The target is a DUF4160 domain-containing protein from Longimicrobium.

Target sequence: MPVVLREDGWKFVIYPNDHPPPHVHVRRAGGIRVKVLLPHSGESVRIVWFRDGPPLEAARAGLLVEKHADVLLAAWERIHGLP

Starting antibody Fv, with VH and VL each numbered sequentially: VH: QVQLKQSGAELMKPGASVKISCKATGYTFTSYLMEWVKQRPGHGLEWIGEIEPHFGERNYNEKFKGKATLTADTSSNTAYMQLSSLTSEDSAVYYCARKTFYVRSGTLIAEIDFWGQGTSVTVSS VL: DIQLTQSPASLSASVGETVTITCRASGNIYNLVAWYQQKQGKSPQLLVYNANNLRDGVPSRFSGSGSGTQYSLKINSLQPEDFGNYYCQHISNGGSTFGGGTKLELK

In silico complex, binder last:
């Protein structure tokens, strides 16, 4: 429901009841679901888990989170307050 | 410095239950999965299951469903495994280990990079 | 479920020899393979991750290779400290599988 970003069939979801550390749920319709930690500057993108898709798709989700890290972190802070 | 400190050796009777602890220090406990592994002499390493400590989501090797129960306490940064209805086949060393996935150069990396020291469980015959 | 067949189960070798341990998967495991060394009485120690990435601090005489269903760990110019047990592992999401192990002994 609370989609904060869409790109090329990917949805980025931050739930109001999620707890720290800051993270985002990344998914494609009928496909992979990935829980990704929002990176601090200079950090590798960490994936907590992924389901319903291959490792290559999990890596793509991670790269998209990296690309949009500032926007996604701002969205997390807007929804939850400072991390 | 990442450290996983497990509880001490256990000598148990058949039919009893035992709970093994794994205290994590030196990293953010809720950012990593915790793995549990069994090692009997002559049987190598067997994966028991894993827990995601943030929400308590668990995955088990089918062989260990009903035998092992995984929990985590984020206030003490400690993961637990309970083994029930002990038999001599449960005599083994049990390890906890930390798992992560991350992306480097467009590739998914999977690591189990730090292991606890092991907990020996001996079930008397 | 993915099964791993590790071979040989045991191996005798002399210092200075080159040895290779293999790990065959029942299906594609996408290079999500780790190799561990375990000395008696100690926890497993990660040597190689993602099939061919050497963990920092591991001597360069160790190397991993492979793709698809076939993977190998090679130890060039074997040293006395290299004797012990070796395991391959497939690391997946929500699951994991170990090979049966290889005992590397001094001839």
């Amino acid at each position: 429901m609370p989609v904060v970003l869409r790109e090329d069939g990917w949805k980025f979801v931050i739930y109001p009841n999620d707890h720290p550390p800051p993270h985002v749920h990344v998914r494609r319709a009928g496909g992979i679901r990935v829980k990704v930690l929002l990176p601090h500057s200079g950090e590798s993108v960490r994936i907590v888990w992924f389901r319903d898709g291959p490792p290559l798709e999990a890596a793509r989700a991670g790269l998209l989170v990296e690309k949009h890290a500032d926007v996604l972190l701002a969205a997390w802070e807007r929804i939850h307050g400072l991390p | 410095q990442v450290q996983l400190k497990q509880s001490g050796a256990e000598l148990m009777k058949p039919g009893a239950s035992v709970k093994i602890s794994c205290k994590a220090t030196g990293y953010t406990f809720t950012s990593y999965l915790m793995e549990w592994v069994k090692q009997r002499p002559g049987h190598g390493l067997e994966w028991i299951g894993e827990i995601e400590p943030h929400f308590g989501e668990r995955n088990y090797n089918e062989k260990f469903k009903g035998k092992a129960t995984l929990t985590a306490d984020t206030s003490s940064n400690t993961a637990y495994m309970q083994l029930s209805s002990l038999t001599s086949e449960d005599s083994a060393v049990y390890y906890c280990a930390r798992k992560t996935f991350y992306v480097r150069s467009g590739t998914l990396i999977a690591e189990i990079d730090f292991w606890g020291q092991g907990t020996s469980v001996t079930v008397s015959s | 479920d993915i099964q791993l067949t590790q071979s040989p189960a045991s191996l005798s070798a002399s210092v200075g020899e080159t040895v290779t341990i293999t790990c065959r998967a029942s299906g594609n495991i996408y290079n999500l393979v780790a190799w561990y060394q375990q000395k008696q009485g100690k926890s497993p120690q990660l040597l190689v991750y993602n099939a061919n990435n050497l963990r920092d601090g591991v001597p360069s005489r160790f190397s991993g290779s492979g793709s698809g269903t076939q993977y190998s760990l090679k130890i060039n110019s074997l040293q006395p400290e290299d004797f012990g047990n070796y395991y391959c592992q497939h690391i997946s999401n929500g699951g994991s599988t170990f090979g049966g192990g290889t005992k590397l002994e001094l001839k």

Nothing here was measured: all structures and effects on binding are computed predictions.

Q: What is the predicted binding outcome of VH Ser31Arg + Leu33Ser?

A: No meaningful shift, so the starting design remains the running best. VH Ser31 only grazes the target, whereas arginine rests on target Leu37 and forms a salt bridge with Glu43. It also nears the like-charged target Arg46, which may cancel the benefit. VH Ser33 gives up leucine's faint contact with target Val48.

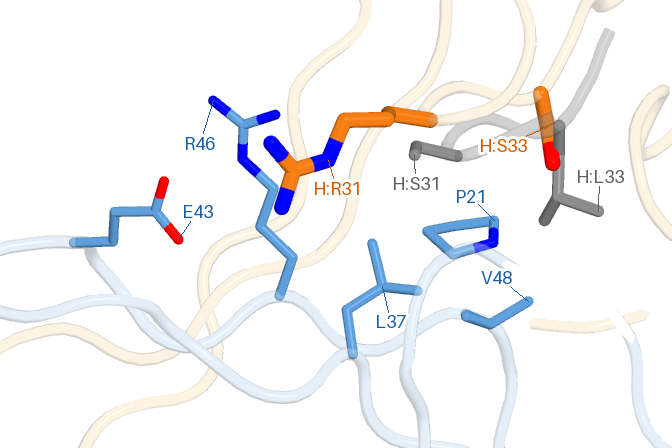
VH Ser31Arg + Leu33Ser near target Leu37, Glu43, Arg46 and Val48, with old side chains gray, new ones orange and target residues blue. Throughout, dashed lines are the polar contacts of just the one model drawn; the text counts only contacts that most of the models share.

Q: Should VH Glu57Phe + Leu108Met be considered a predicted gain-of-binding variant?

A: No, it is predicted to lose binding and is dropped. In CDR-H2, Phe57 lies against target Arg51 but cannot keep glutamate's salt bridge to it. In CDR-H3, Met108 retains leucine's contacts with target Phe50, Pro55 and Ala58 and adds Ile47. The lost charge pair or methionine's greater flexibility could be responsible.

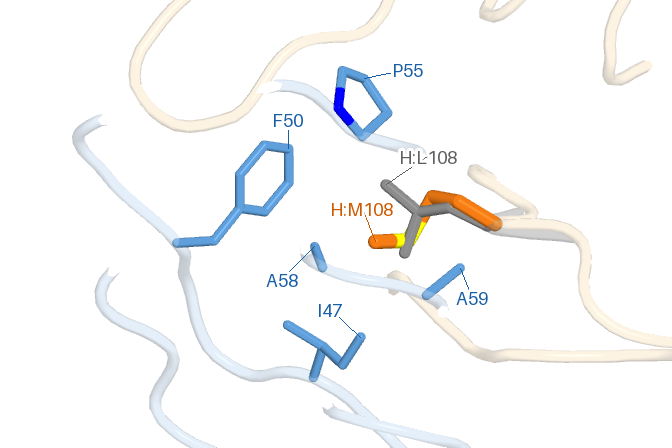
VH Leu108Met beside target Ile47, Phe50, Pro55 and Ala58.

Q: Does VH Tyr32Phe + Phe101Met favour or disfavour predicted binding?

A: It favours it in the model, and both swaps enter the running best. VH Phe32 leans on target Arg46 as tyrosine did. VH Met101 keeps the packing and backbone hydrogen bond with target Ile47 but loses Phe50, while VH Val103 now reaches Ile47 too. The hydrophobic loop may settle better, though the contacts give no clear explanation.

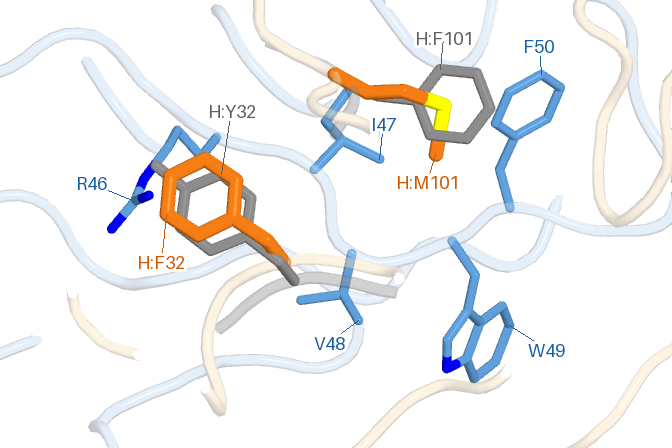
VH Tyr32Phe + Phe101Met with target Arg46, Ile47 and Phe50.

Q: Is VH Leu33Tyr + Glu52Lys + VL Asn93Arg predicted to be a stronger binder, a weaker binder or no change?

A: A much weaker predicted binder, and it is discarded. VL Arg93 still touches target Phe50 but lacks asparagine's hydrogen bond to its backbone. VH Lys52 stays on target Val48 with its charge reversed, and VH Tyr33 makes only glancing contact. The salt bridge from VH Glu57 to target Arg51 also disappears. Added positive charge probably suits this lysine- and arginine-bearing surface poorly.

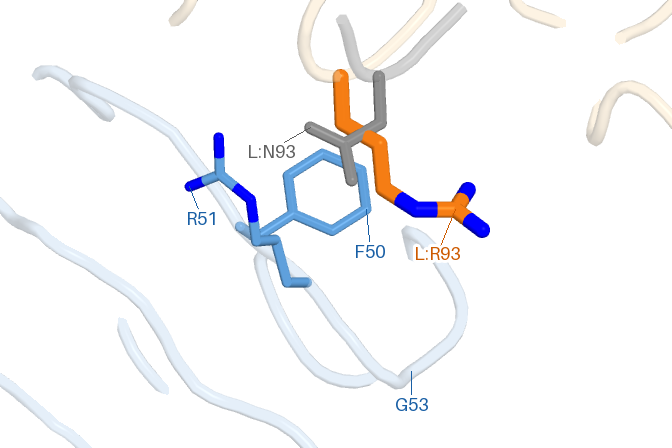
VL Asn93Arg near target Phe50 and Arg51.

Q: Would you expect VL Asn93Ser + Gly95Ser to loosen the hold on the target?

A: No, it is predicted to tighten it, and this becomes the running best. VL Ser93 preserves asparagine's packing and hydrogen bond to the backbone of target Phe50 with a smaller side chain. Neither residue at VL 95 makes steady target contact. Serine there might stiffen CDR-L3, but the contacts do not explain the gain.

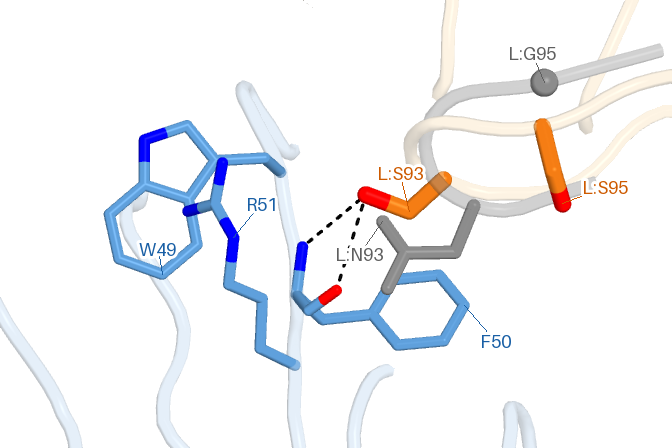
VL Asn93Ser + Gly95Ser near target Trp49, Phe50 and Arg51.

Q: Could you tell me whether VH His54Gly + VL Ser93Tyr makes a weaker binder?

A: Yes, a weaker one by prediction, so it is set aside. VH His54 nestles against the target's His19, Pro20 and Pro21 loop and hydrogen-bonds to the Pro20 backbone, all of which glycine forfeits. VL Tyr93 adds contact with target Trp49 but loses the bond to the Phe50 backbone. The extra aromatic surface apparently cannot cover these losses.

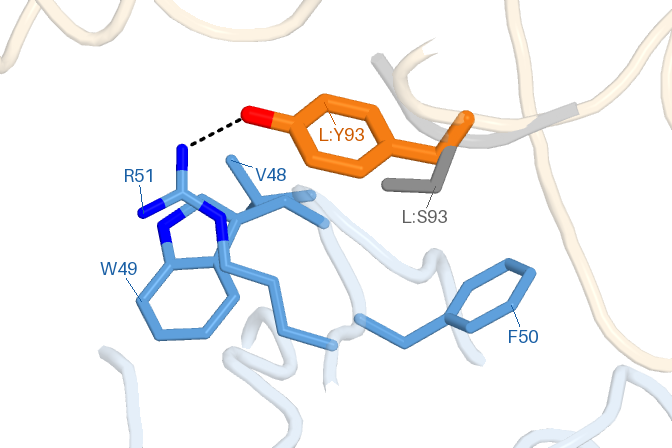
VL Ser93Tyr beside target Trp49 and Phe50.

Q: What is the predicted outcome of VH Phe32Tyr + VL Ser93Ile?

A: A large reduction in predicted binding, and neither swap is kept. VH Tyr32 stays against target Arg46 and adds a hydrogen bond to it. VL Ile93 contacts target Trp49 and Phe50, but its hydrocarbon side chain cannot replace serine's bond to the Phe50 backbone, which makes it the likelier cause.

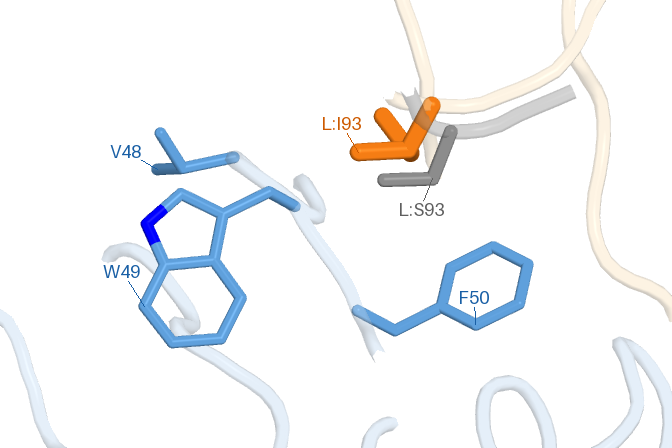
VL Ser93Ile beside target Val48, Trp49 and Phe50.

Q: Does VH Glu52Asp + Arg104Asp + Thr107Lys count as a gain-of-binding variant?

A: No, it loses predicted binding, and the running best stands. The shorter VH Asp52 forms a salt bridge with target Lys35 but leaves Val48, where glutamate rested. VH 104 has no steady target contact either way, and VH 107 still only skims target Ala59. Lost packing or altered charge in CDR-H3 may outweigh the new bridge.

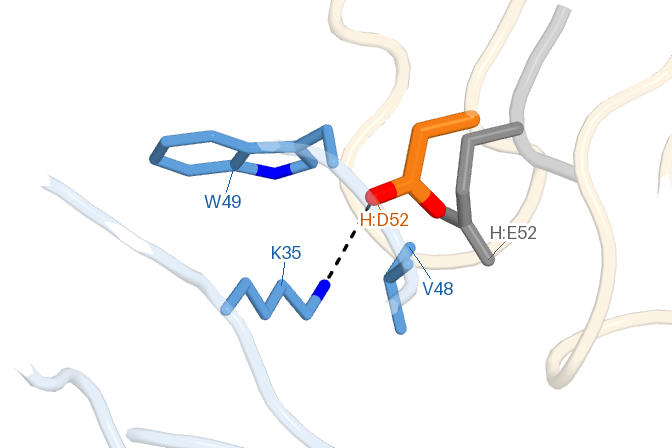
VH Glu52Asp with target Lys35, Val48 and Trp49.

Q: Does the model find VH Val103Asp + Gly106Ile favourable or unfavourable for binding?

A: Strongly unfavourable, so it is dropped. VH Val103 sits among target Ile47, Ala59 and Leu63 and bonds backbone to backbone with Val45. Aspartate loses this seat, probably because burying a charge among nonpolar groups is costly. VH Ile106 presses on target Leu63, which glycine only brushed. The antibody shifts position, and VH Met101 loses its backbone bond to target Ile47.

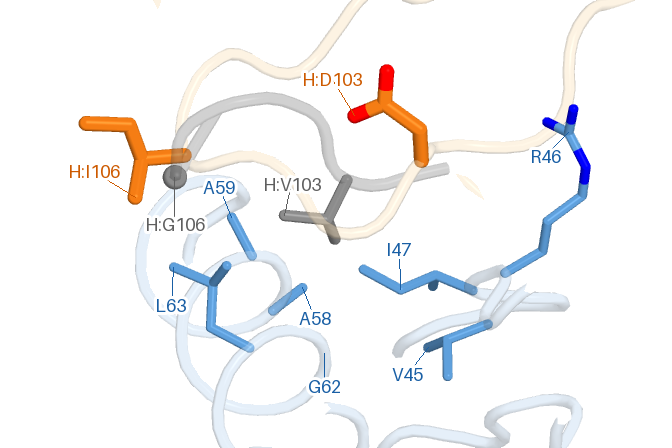
VH Val103Asp + Gly106Ile near target Val45, Ile47, Ala59 and Leu63.

Q: Which bin fits VH Thr30Gly + Ser31Gly + Phe55Ser: stronger binder, weaker binder or no change?

A: Stronger binder, as predicted, and all three swaps join the running best. In CDR-H1, Gly31 hydrogen-bonds through its backbone to target Arg46, which serine hardly touched, and Gly30 comes just within reach of target Pro21. VH Ser55 gives up phenylalanine's contact with target His23. Meanwhile VH Thr28 gains target Pro21, and VH Glu52 gains contact with target Lys35 and a hydrogen bond to Trp49. Removing bulk may let the loops approach more closely.

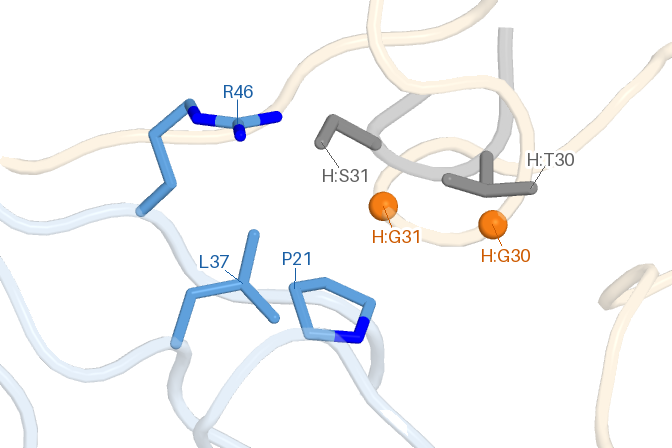
VH Thr30Gly + Ser31Gly near target Pro21, Leu37 and Arg46.

Q: Would you expect VH Gly106Leu + VL Ser93Met to loosen the binder's hold?

A: Yes, the modelled hold loosens, and the design is not kept. VH Leu106 leans on target Leu63, possibly crowding a helix that glycine just clears. VL Met93 adds target Trp49 but again sacrifices the hydrogen bond to the Phe50 backbone.

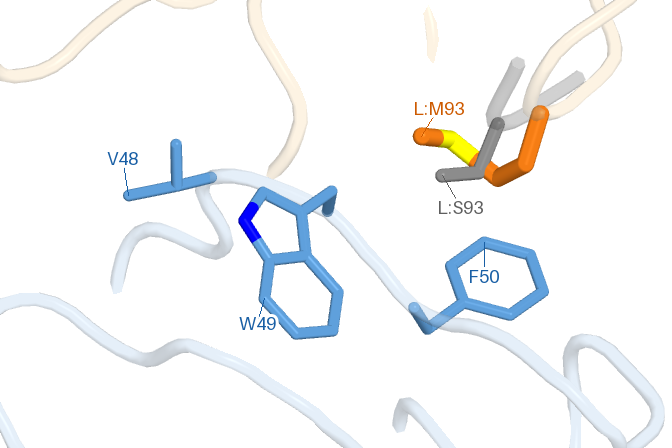
VL Ser93Met beside target Trp49 and Phe50.

Q: I was wondering, does VH Leu33Trp + Tyr102Ser + VL Ser93Pro weaken binding?

A: Yes, it is predicted to, so the running best stays. VH Trp33 trades leucine's packing on target Val48 for a bond to its backbone, and VH Glu52 loses its salt bridge with target Lys35. VH Ser102 still touches target Arg46, but without an aromatic face. VL Pro93 cannot donate a hydrogen bond to target Phe50. Any of these could contribute.

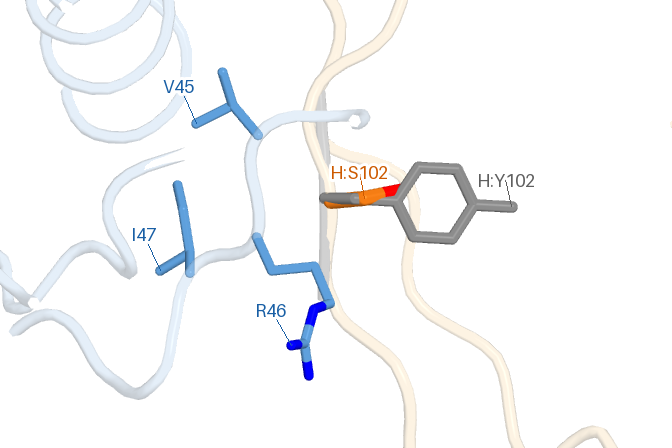
VH Tyr102Ser near target Val45, Arg46 and Ile47.

Q: What happens to predicted binding with VH Tyr102Glu + Leu108Met?

A: It falls, and both swaps are discarded. VH Glu102 might seem a natural partner for target Arg46, yet it leaves that residue and hydrogen-bonds to target Ser44. VH Met108 keeps leucine's contacts and adds target Ala58. Losing the ring against the arginine is a plausible cost, though methionine has now appeared in two setbacks.

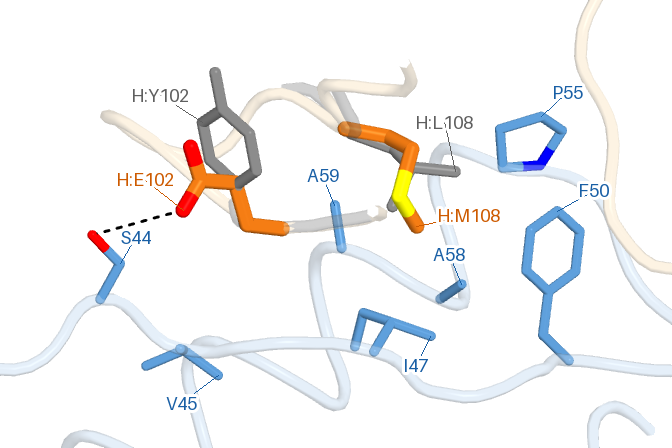
VH Tyr102Glu + Leu108Met near target Ser44, Ile47, Phe50 and Ala58.

Q: Should VH Gly31Arg + Phe32Tyr + Tyr102Phe be called a gain-of-binding variant?

A: No, predicted binding is about level, and nothing is carried forward. VH Arg31 exchanges glycine's backbone bond to target Arg46 for packing and a salt bridge with target Glu43, again placing like charges close together. VH Tyr32 adds a hydrogen bond to target Arg46, and VH Phe102 stays against it, suggesting that the ring at 102 matters more than the hydroxyl. Tyr32's acceptability here also points to VL Ile93 as the cause of their earlier joint drop.

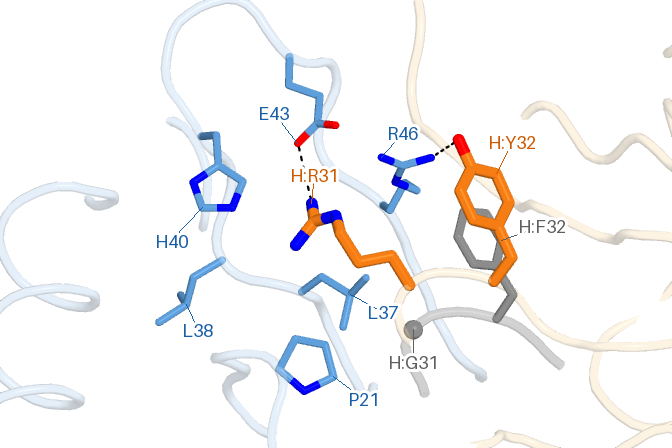
VH Gly31Arg + Phe32Tyr near target Pro21, Leu37, Glu43 and Arg46.

Q: Does VH His54Ser + Gly106Ala favour binding or disfavour it?

A: Neither, the prediction suggests, so the running best is unchanged. VH Ser54 loses histidine's packing on target His19 and its bond to the Pro20 backbone, which therefore seem dispensable. VH Ala106, like glycine, just brushes target Leu56, Ala59 and Leu63, so a methyl group appears to fit.

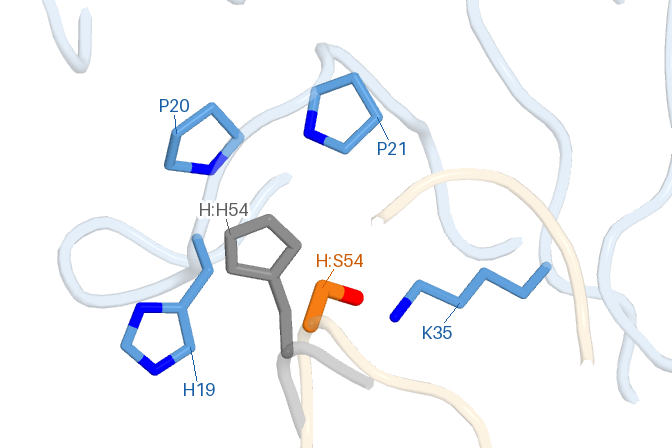
VH His54Ser near target His19, Pro20 and Lys35.

Q: Would you sort VH Gly31Phe + Glu57Phe + Val103Tyr as stronger, weaker or no change?

A: No change in predicted binding, and the swaps are not adopted. VH Phe31 keeps the backbone bond to target Arg46 and spreads over Pro21, His23, Lys35 and Leu37. VH Phe57 meets target Trp49 and Arg51, where glutamate by now has no salt bridge to lose. VH Tyr103 retains the backbone bond to target Val45 and the helix contacts, trading Ile47 for Gly62. The added rings are accommodated without net benefit.

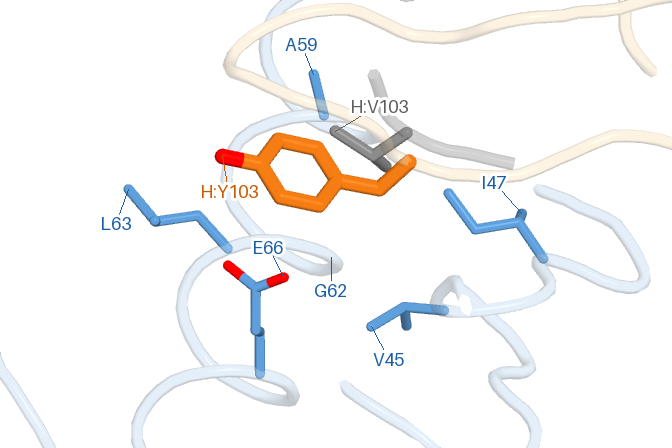
VH Val103Tyr with target Val45, Ala59, Gly62 and Leu63.

Q: Would you expect VH Tyr102Arg + Leu108Tyr to loosen the hold?

A: Yes, the predicted hold loosens greatly, and the design is dropped. VH Arg102 puts a positive charge against target Arg46. VH Tyr108 touches target Ile47, Phe50 and Pro55 as leucine did, but VH Met101 loses target Phe50 and VH Val103 loses packing on target Val45 and Leu63. Repulsion, extra bulk or both may be unseating CDR-H3.

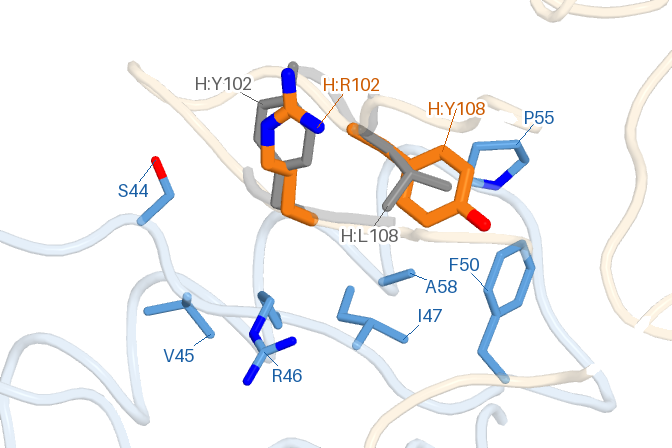
VH Tyr102Arg + Leu108Tyr near target Arg46, Ile47, Phe50 and Pro55.

The best design overall carries VH Thr30Gly + Ser31Gly + Tyr32Phe + Phe55Ser + Phe101Met and VL Asn93Ser + Gly95Ser. It is predicted to bind far better than the start, with a confidently modelled interface.

Final sequence: VH: QVQLKQSGAELMKPGASVKISCKATGYTFGGFLMEWVKQRPGHGLEWIGEIEPHSGERNYNEKFKGKATLTADTSSNTAYMQLSSLTSEDSAVYYCARKTMYVRSGTLIAEIDFWGQGTSVTVSS VL: DIQLTQSPASLSASVGETVTITCRASGNIYNLVAWYQQKQGKSPQLLVYNANNLRDGVPSRFSGSGSGTQYSLKINSLQPEDFGNYYCQHISSGSSTFGGGTKLELK

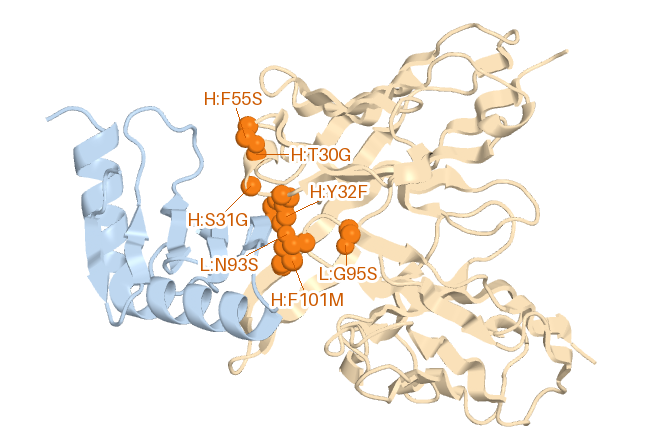
The final complex, with the target pale blue, the binder pale orange and side chains that differ from the start as orange spheres.

Against this target, the predictions favour a CDR-H3 whose backbone pairs with target Ile47 and Val45 through VH 101 and 103. They favour methionine at VH 101, valine or another hydrophobic side chain at VH 103, and leucine at VH 108, covering target Ile47, Phe50, Pro55, Ala59 and Leu63. Glycine or alanine suits VH 106 beside the helix.

Target Arg46 is best met by aromatic rings at VH 32 and 102 and a backbone bond from VH 31. Glutamate at VH 52 serves target Lys35, Val48 and Trp49. VL 93 calls for a small polar residue, serine or asparagine, that hydrogen-bonds to the backbone of target Phe50; every design lacking that bond fares worse.

The predictions argue against charge at VH 102 or 103, lysine at VH 52, and bulk at VH 33, 106 or 108. Because these swaps were always made alongside others, each individual preference remains an inference.